The target was a cysteine-rich CPCC domain-containing protein from Bacillota.

Target sequence: MGYRCLCCGYLTLPVPDREAIGYICPVCFWENDVFLKKYTHKSACNRSLTLQEGEKNFIKFGACQERLVQYVREPKEEEIPPYYS

Starting antibody Fv, numbered sequentially along each chain: VH: DVQLQESGPSLVKPSQTLSLTCSVTGDTRDIGIWSWIRKFPGNRLEYMGYVSQSGYTFYNPSLKSRISITRDTSKNQYYLDLNSVTTEDTATYYCANGNLVYWGQGTLVTVSA VL: DIVLTQSPATLSVTPGNSVSLSCRASQSIDEYLHWYQQKSHESPRLLIKYANELQSGIPSRFSGSGSGTDFTLSINSVETEDFGMYFCQQSDTELLTFGGGTKLEIK

Structure prediction before any mutation:
């Protein structure tokens, strides 16, 4: 069982998010940014998107950035949190 | 578990480029970024910077014009290049993972004419 | 740069006694303070993360406390294998910085 990606919510992180420096979620392609202090602060490693914008983009396009849609994959069964179904 | 090992020359002349390789073995699945840290004589530690999977880099501002950190994902290797070295760059150089839990053994690099 | 000031520079202790090591940050870093041990000819070893969380595999005689600017590493009943250098390190900013270290030596 993995840990929650802050952008898409699936359990894709190998360690807790505050320890997963620079890990790229395979489901939404958000690069985990441990130095991001607030939901509305821009993340330099994610082309200055905020978590809020990444989350909205994932809902709309299936990736944290539209240009990355072709690289993502569906979450595996074990990556889906129990409360999502 | 993950194992890291630094390699490269132990002696570099002033004004040359210091080039080191970090080789990563063991369970290398998808843990983020890899950092370089150095320890000067007298036990002072300095964080040098990192490179992420997407190619984003952060460099210590004191080194920014001289440092380059790159990676070769097909080889599980990370590289440090430090240009225009002086004797003040003599240190033990470490590679480490992003949360600094896994460290290499360290390699002493001496800068001397 | 966030400066971390460790004190004392050297701490002499008889095995079996308890000690506390201090780390003070030049600005608030909340709980983003970590402690490392480094013995001669070895790489740093993470002991405590996020001020007070014991790293897996580290003996429970090690503990950490503090937040903001003032942090303490405590070692209950020091054992002979505990002698060496101790460093604090902050991760509140991308420019990670380390303290100057405390040498723990046998009295």
């Amino acid at each position: 069982m993995g840990y929650r990606c802050l952008c898409c919510g699936y359990l894709t992180l190998p360690v807790p998010d505050r320890e997963a420096i620079g890990y790229i979620c395979p489901v939404c392609f958000w690069e985990n940014d441990v130095f991001l202090k607030k939901y509305t602060h821009k993340s330099a490693c994610n082309r200055s998107l905020t978590l809020q914008e990444g989350e909205k983009n994932f809902i709309k396009f299936g990736a944290c950035q539209e240009r990355l849609v072709q690289y993502v994959r569906e979450p595996k069964e074990e990556e889906i949190p129990p409360y999502y179904s | 578990d993950v194992q890291l090992q630094e390699s490269g020359p132990s002696l570099v002349k002033p004004s040359q480029t210091l080039s080191l390789t970090c080789s990563v073995t063991g369970d290398t699945r998808d843990i983020g970024i890899w950092s370089w840290i150095r320890k000067f004589p007298g036990n002072r530690l300095e964080y040098m910077g990192y490179v992420s999977q997407s190619g984003y880099t952060f460099y210590n501002p004191s080194l920014k014009s001289r440092i380059s950190i790159t990676r070769d994902t097909s080889k599980n290797q990370y590289y440090l290049d430090l240009n225009s070295v002086t004797t003040e760059d003599t240190a033990t150089y470490y590679c480490a993972n992003g949360n600094l839990v896994y460290w290499g053994q360290g390699t002493l690099v001496t800068v001397s004419a | 740069d966030i400066v971390l000031t460790q004190s004392p520079a050297t701490l002499s202790v008889t095995p079996g006694n308890s000690v506390s090591l201090s780390c003070r940050a030049s600005q608030s870093i909340d709980e983003y303070l970590h402690w490392y041990q480094q013995k001669s000819h070895e790489s740093p070893r993470l002991l405590i993360k996020y001020a007070n969380e014991l790293q897996s595999g580290i003996p429970s005689r090690f503990s950490g406390s503090g937040s903001g600017t003032d942090f303490t590493l405590s070692i209950n009943s020091v054992e002979t294998e505990d002698f060496g250098m101790y460093f604090c390190q902050q991760s509140d900013t991308e420019l990670l910085t380390f303290g100057g270290g405390t040498k723990l030596e046998i009295k």

All structures and effects on binding described here were computed predictions, not measurements.

The first step changed VH Asp30 to Tyr and VL Thr93 to Val, and came out ahead of the starting design in the prediction. In CDR-H1, the aspartate had only grazed target Pro14, whereas the tyrosine packed against it, as aromatic rings often do with proline. VL position 93, in CDR-L3, stayed at the fringe of target Phe35. The new packing was a plausible cause, although neither substitution was tested alone. Both were carried into the template, the running best design on which each step was made.

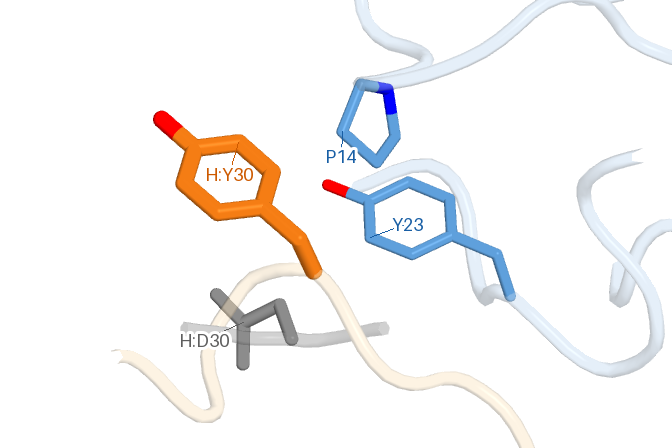
VH Asp30 to Tyr beside target Pro14 and Tyr23, with the old side chain gray, the new one orange and target residues blue. These views use one predicted model apiece and draw its polar contacts as dashes; only those that persist from model to model count as bonds in the text.

Next, VH Gly32 to Lys with VH Val101 to Thr came out behind the template. The CDR-H1 glycine had brushed target Ile21, Gly22 and Tyr23, and lysine lay more fully against the latter two. Position 101, in CDR-H3, had no stable target contact as either residue. These contacts did not explain the setback, and the pair was dropped.

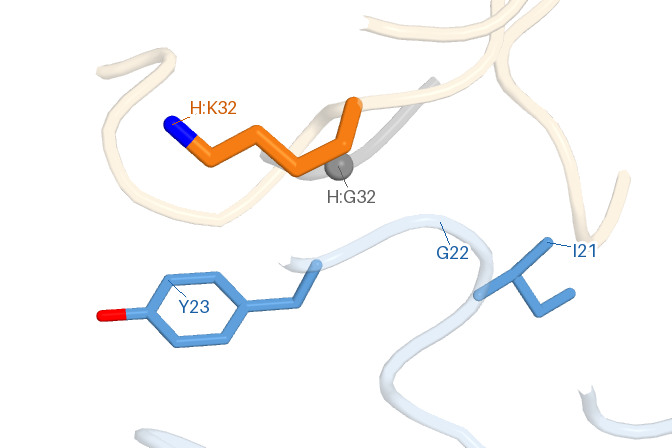
VH Gly32 to Lys near target Ile21, Gly22 and Tyr23.

VL Tyr50 to Ile, made alone, fell behind in the prediction. This CDR-L2 tyrosine had hydrogen-bonded to the backbone of target Arg18 and rested against Arg18 and Glu19. Isoleucine, shorter and without a hydroxyl, kept only a glancing contact with Glu19. The site appeared to favor tyrosine's combination of a broad ring and a polar tip, and the template retained it.

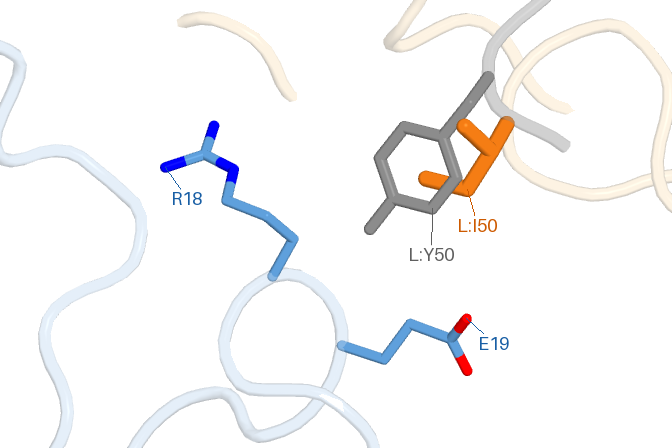
VL Tyr50 to Ile beside target Arg18 and Glu19.

A step combining VH Ser52 to Met, VL Glu31 to Asn and VL Tyr32 to Trp came out far behind. The serine, in CDR-H2, had hydrogen-bonded to target Glu31, while the two CDR-L1 residues had lightly touched target Arg18 and Lys37, respectively. The variant could not be placed reliably on the target, so its contacts were unknown. Replacing a small hydrogen-bond donor with bulky methionine was a reasonable suspect, but the VL changes could also have contributed. None was kept.

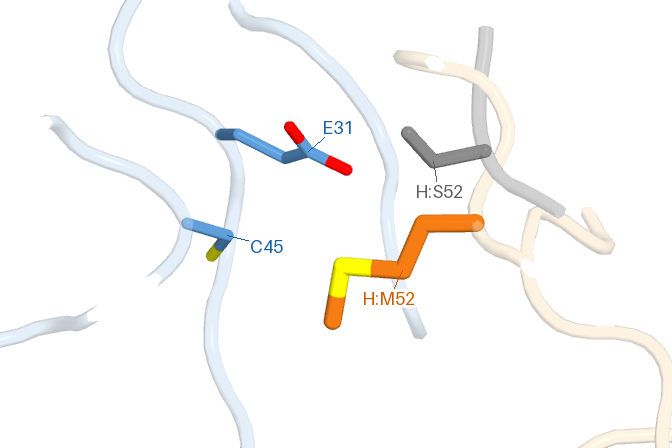
VH Ser52 to Met with target Glu31 and Cys45.

Changing VH Gly32 to Asp and VL Glu31 to Ile put the design behind the template. Both positions remained peripheral, the aspartate near target Ile21 and Gly22 and the isoleucine near target Arg18. Elsewhere, VL Asp92 lost its salt bridge and backbone hydrogen bond to target Lys37. That indirect loss may have been the cost, though it could not be traced to either substitution, and both were discarded.

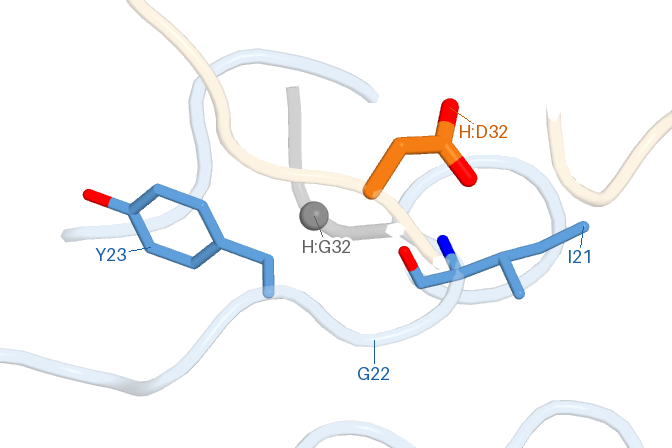
VH Gly32 to Asp next to target Ile21, Gly22 and Tyr23.

On its own, VH Gly32 to Met came out about level in the prediction. Methionine packed against target Gly22 and Tyr23, which glycine had scarcely reached. Extra contact there was apparently not enough in this setting, perhaps because ordering a flexible side chain offset the benefit. The template was unchanged.

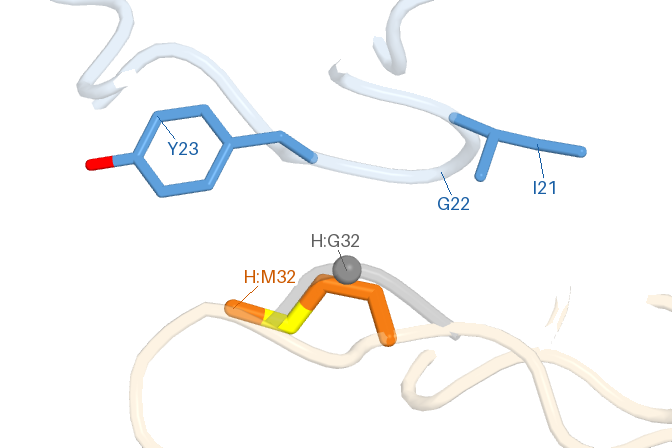
VH Gly32 to Met alongside target Ile21, Gly22 and Tyr23.

VL Glu53 to Gly with VL Ser91 to Thr also finished roughly even with the template. The CDR-L2 glutamate had formed a salt bridge with target Arg18 while sitting close to the like charge of target Glu19. Glycine had no lasting contact, so an attraction and a repulsion may have been removed together. Position 91, in CDR-L3, skimmed target Phe35 before and after. Neither substitution was adopted.

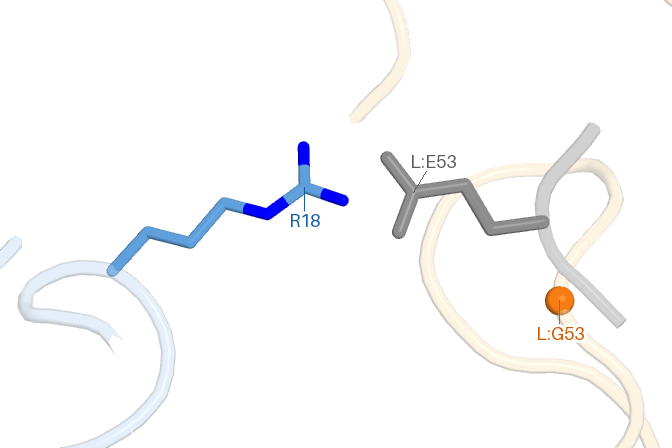
VL Glu53 to Gly near target Arg18.

The following step paired VH Gly32 to Lys with VH Ile33 to Val and came out ahead. Lysine again lay against target Gly22 and Tyr23, while the smaller valine kept isoleucine's contact with target Ile21 and gave up the one with Gly22. Since the same lysine had fallen behind when paired with VH Thr101, its partner substitution evidently mattered. Trimming position 33 may have made room for a larger neighbor, but valine could also have helped independently. Both entered the template.

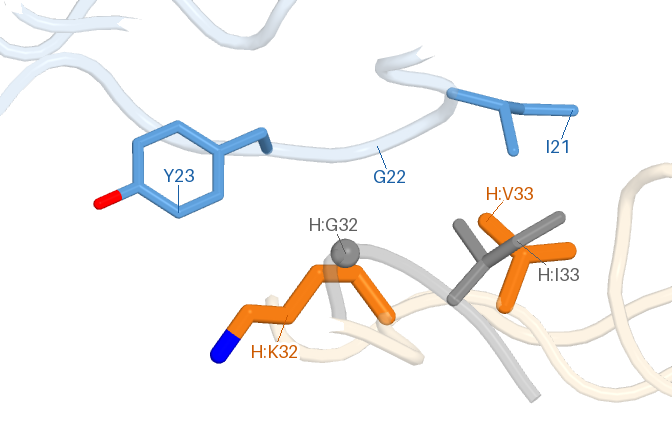
VH Gly32 to Lys and VH Ile33 to Val with target Ile21, Gly22 and Tyr23.

Together, VH Tyr30 to Leu, VH Val101 to Thr and VL Asp92 to Tyr moved the design ahead in the prediction. Leucine preserved the packing on target Pro14 and added both packing and a backbone hydrogen bond with target Tyr23. In CDR-L3, Tyr92 kept the backbone hydrogen bond to target Lys37 and traded the salt bridge for packing, which lysine's long hydrocarbon stem can offer a ring. Thr101 still made no steady contact. Either remodelled site could have supplied the gain, and all three substitutions were carried forward.

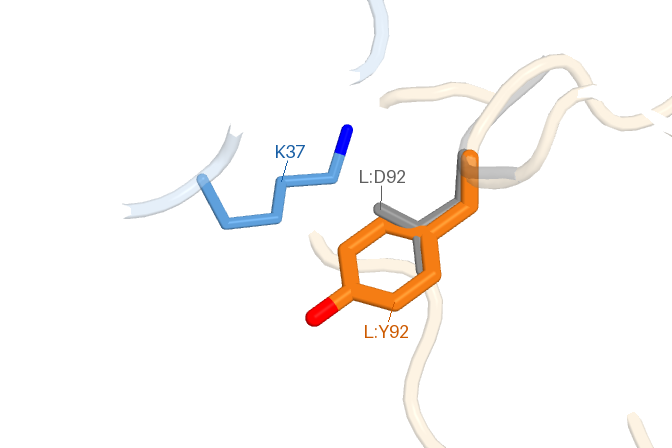
VL Asp92 to Tyr beside target Lys37.

With VH Asn99 to Gln and VL Tyr50 to Ile, the design landed far behind the template. The CDR-H3 asparagine had hydrogen-bonded to the backbone of target Glu19; glutamine, one methylene longer, merely leaned on that residue. Isoleucine lost the tyrosine's packing and its bond to the backbone of target Arg18, and the antibody shifted on the target. Bonds to a backbone demand precise geometry, so these may have helped fix the antibody's position. The template stood.

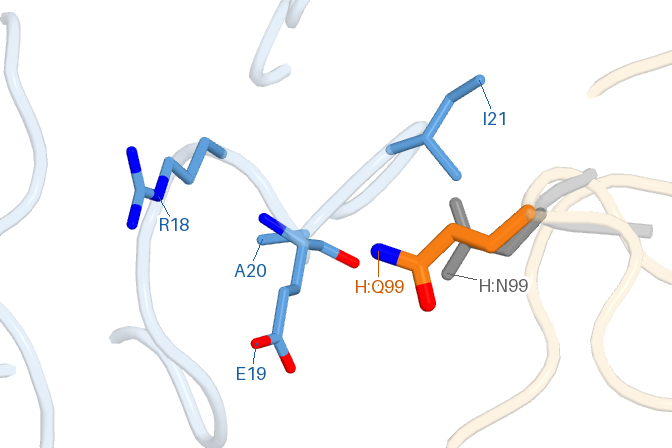
VH Asn99 to Gln with target Arg18, Glu19, Ala20 and Ile21.

VH Tyr50 to Asn with VL Glu94 to Asp likewise came out far behind and was set aside. The CDR-H2 tyrosine had been in marginal contact with target Phe35, and the CDR-L3 glutamate had packed against it. No dependable complex was predicted for the variant. Shortening both residues may have uncovered the phenyl ring, or losing the tyrosine may have disturbed the antibody's own packing.

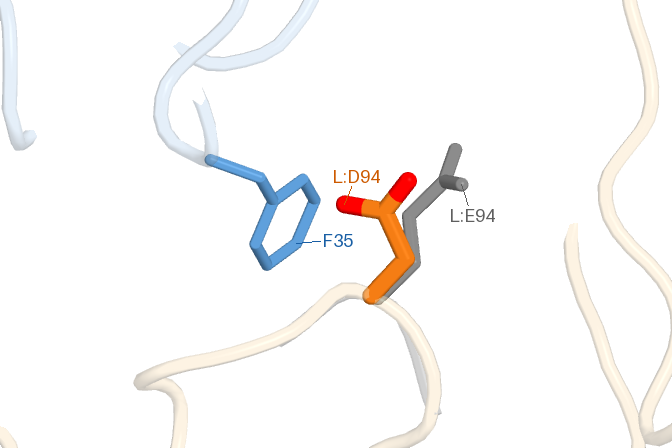
VL Glu94 to Asp near target Phe35, with the variant laid onto the template's pose.

The single substitution VH Lys32 to Phe came out ahead in the prediction. Phenylalanine held lysine's contacts with target Gly22 and Tyr23 and also packed against Ile21. Here the gain belonged to one change, and a rigid, nonpolar ring probably matched this largely hydrophobic patch better than a flexible, charged chain. The variant became the template.

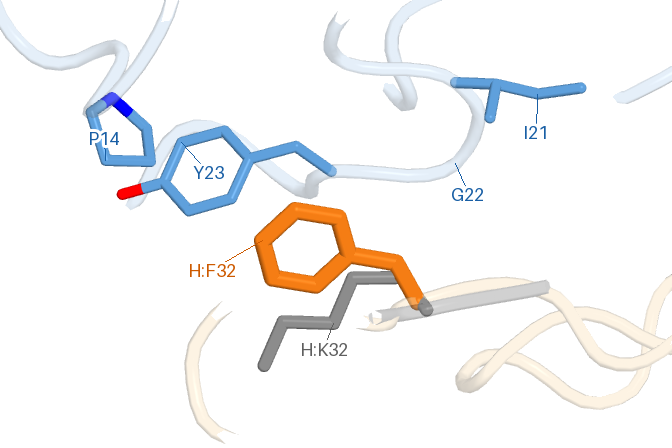
VH Lys32 to Phe among target Pro14, Ile21, Gly22 and Tyr23.

VH Ser54 to Thr, VH Asn99 to Glu and VL Val93 to Asn jointly left the design far behind. In the template, Ser54 hydrogen-bonded to target Glu31, Asn99 bonded to the backbone of target Glu19, and Val93 grazed target Phe35. The variant had no trustworthy placement. Glutamate could not donate a hydrogen bond as asparagine did and would have brought negative charge near Glu19, a plausible liability that this step did not isolate. All three were dropped.

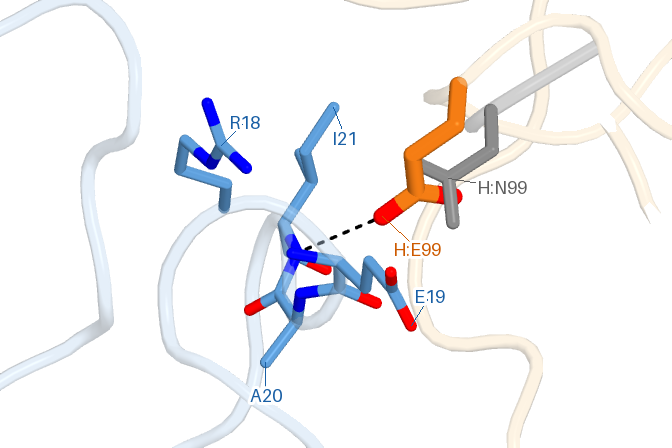
VH Asn99 to Glu near target Arg18, Glu19, Ala20 and Ile21.

After VH Tyr56 to Ser and VL Val93 to Glu, the prediction placed the variant well behind the template. The CDR-H2 tyrosine had covered target Ala44 and Cys45, whereas serine hardly reached target Glu31 and Cys45. VH Ser52 also lost its bond to target Glu31, and VH Gln53 its packing on target Ile24. Position 93 stayed marginal to target Phe35, suggesting that the missing ring had unsettled CDR-H2. Neither change was retained.

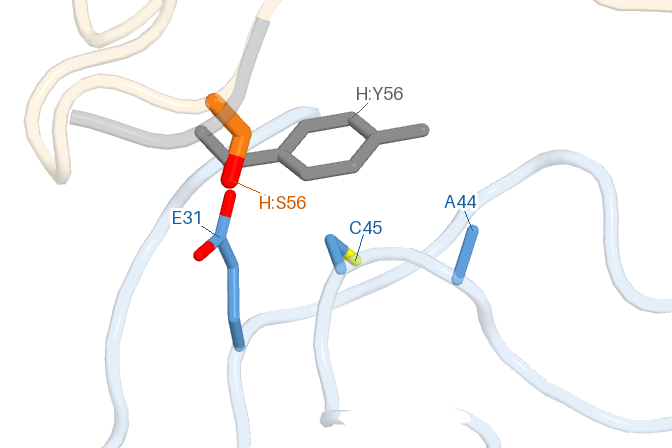
VH Tyr56 to Ser beside target Glu31, Ala44 and Cys45.

VH Ser52 to Thr combined with VH Tyr56 to Asn came out far behind. Threonine lost serine's hydrogen bond to target Glu31, and asparagine bonded to that glutamate instead of packing on target Ala44 and Cys45. VH Gln53 lost its hold on target Ile24 and the Gly22 backbone, and VH Asn99 its bond to the target Glu19 backbone. A replacement hydrogen bond apparently could not make up for the wider loosening, and the template was kept.

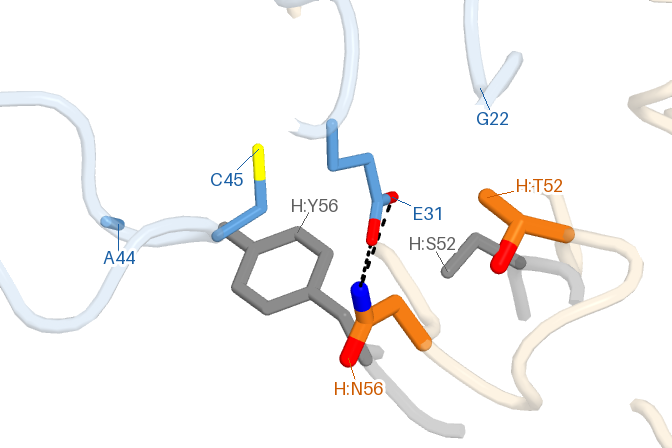
VH Tyr56 to Asn and VH Ser52 to Thr with target Gly22, Glu31, Ala44 and Cys45.

The best design overall was the template reached with VH Lys32 to Phe. It differed from the start by VH Leu30, Phe32, Val33 and Thr101 and VL Tyr92 and Val93, and came out far ahead of it, with a confidently predicted interface.

Final design: VH: DVQLQESGPSLVKPSQTLSLTCSVTGDTRLIFVWSWIRKFPGNRLEYMGYVSQSGYTFYNPSLKSRISITRDTSKNQYYLDLNSVTTEDTATYYCANGNLTYWGQGTLVTVSA VL: DIVLTQSPATLSVTPGNSVSLSCRASQSIDEYLHWYQQKSHESPRLLIKYANELQSGIPSRFSGSGSGTDFTLSINSVETEDFGMYFCQQSYVELLTFGGGTKLEIK

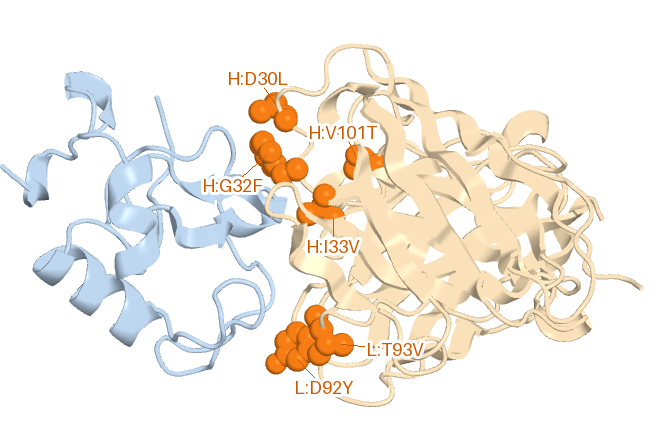
The final complex, with the target pale blue, the antibody pale orange and side chains that differ from the start as orange spheres.

The predictions favored a nonpolar CDR-H1 face: in the final model, VH Leu30 lay on target Pro14 and Val15, Phe32 across target Ile21 to Tyr23, and Val33 on target Ile21. They also favored keeping short hydrogen-bond donors, VH Ser52 and Ser54 for target Glu31 and VH Asn99 for the target Glu19 backbone, with VH Gln53 reaching target Gly22 and Ile24. Tyrosines suited VH 56 against target Ala44 and Cys45, VL 50 against target Arg18, and VL 92 against target Lys37. VL Glu94 and Leu96 packed on target Phe35. Salt bridges joined VL Lys49 to target Glu19 and VL Glu31 and Glu53 to target Arg18, although Glu53 appeared dispensable.

The predictions disfavored isoleucine at VL 50. On the less direct evidence of combined substitutions, they also argued against shrinking VH Tyr50, VH Tyr56 or VL Glu94, enlarging the two CDR-H2 serines, lengthening or charging VH Asn99, and placing aspartate at VH 32.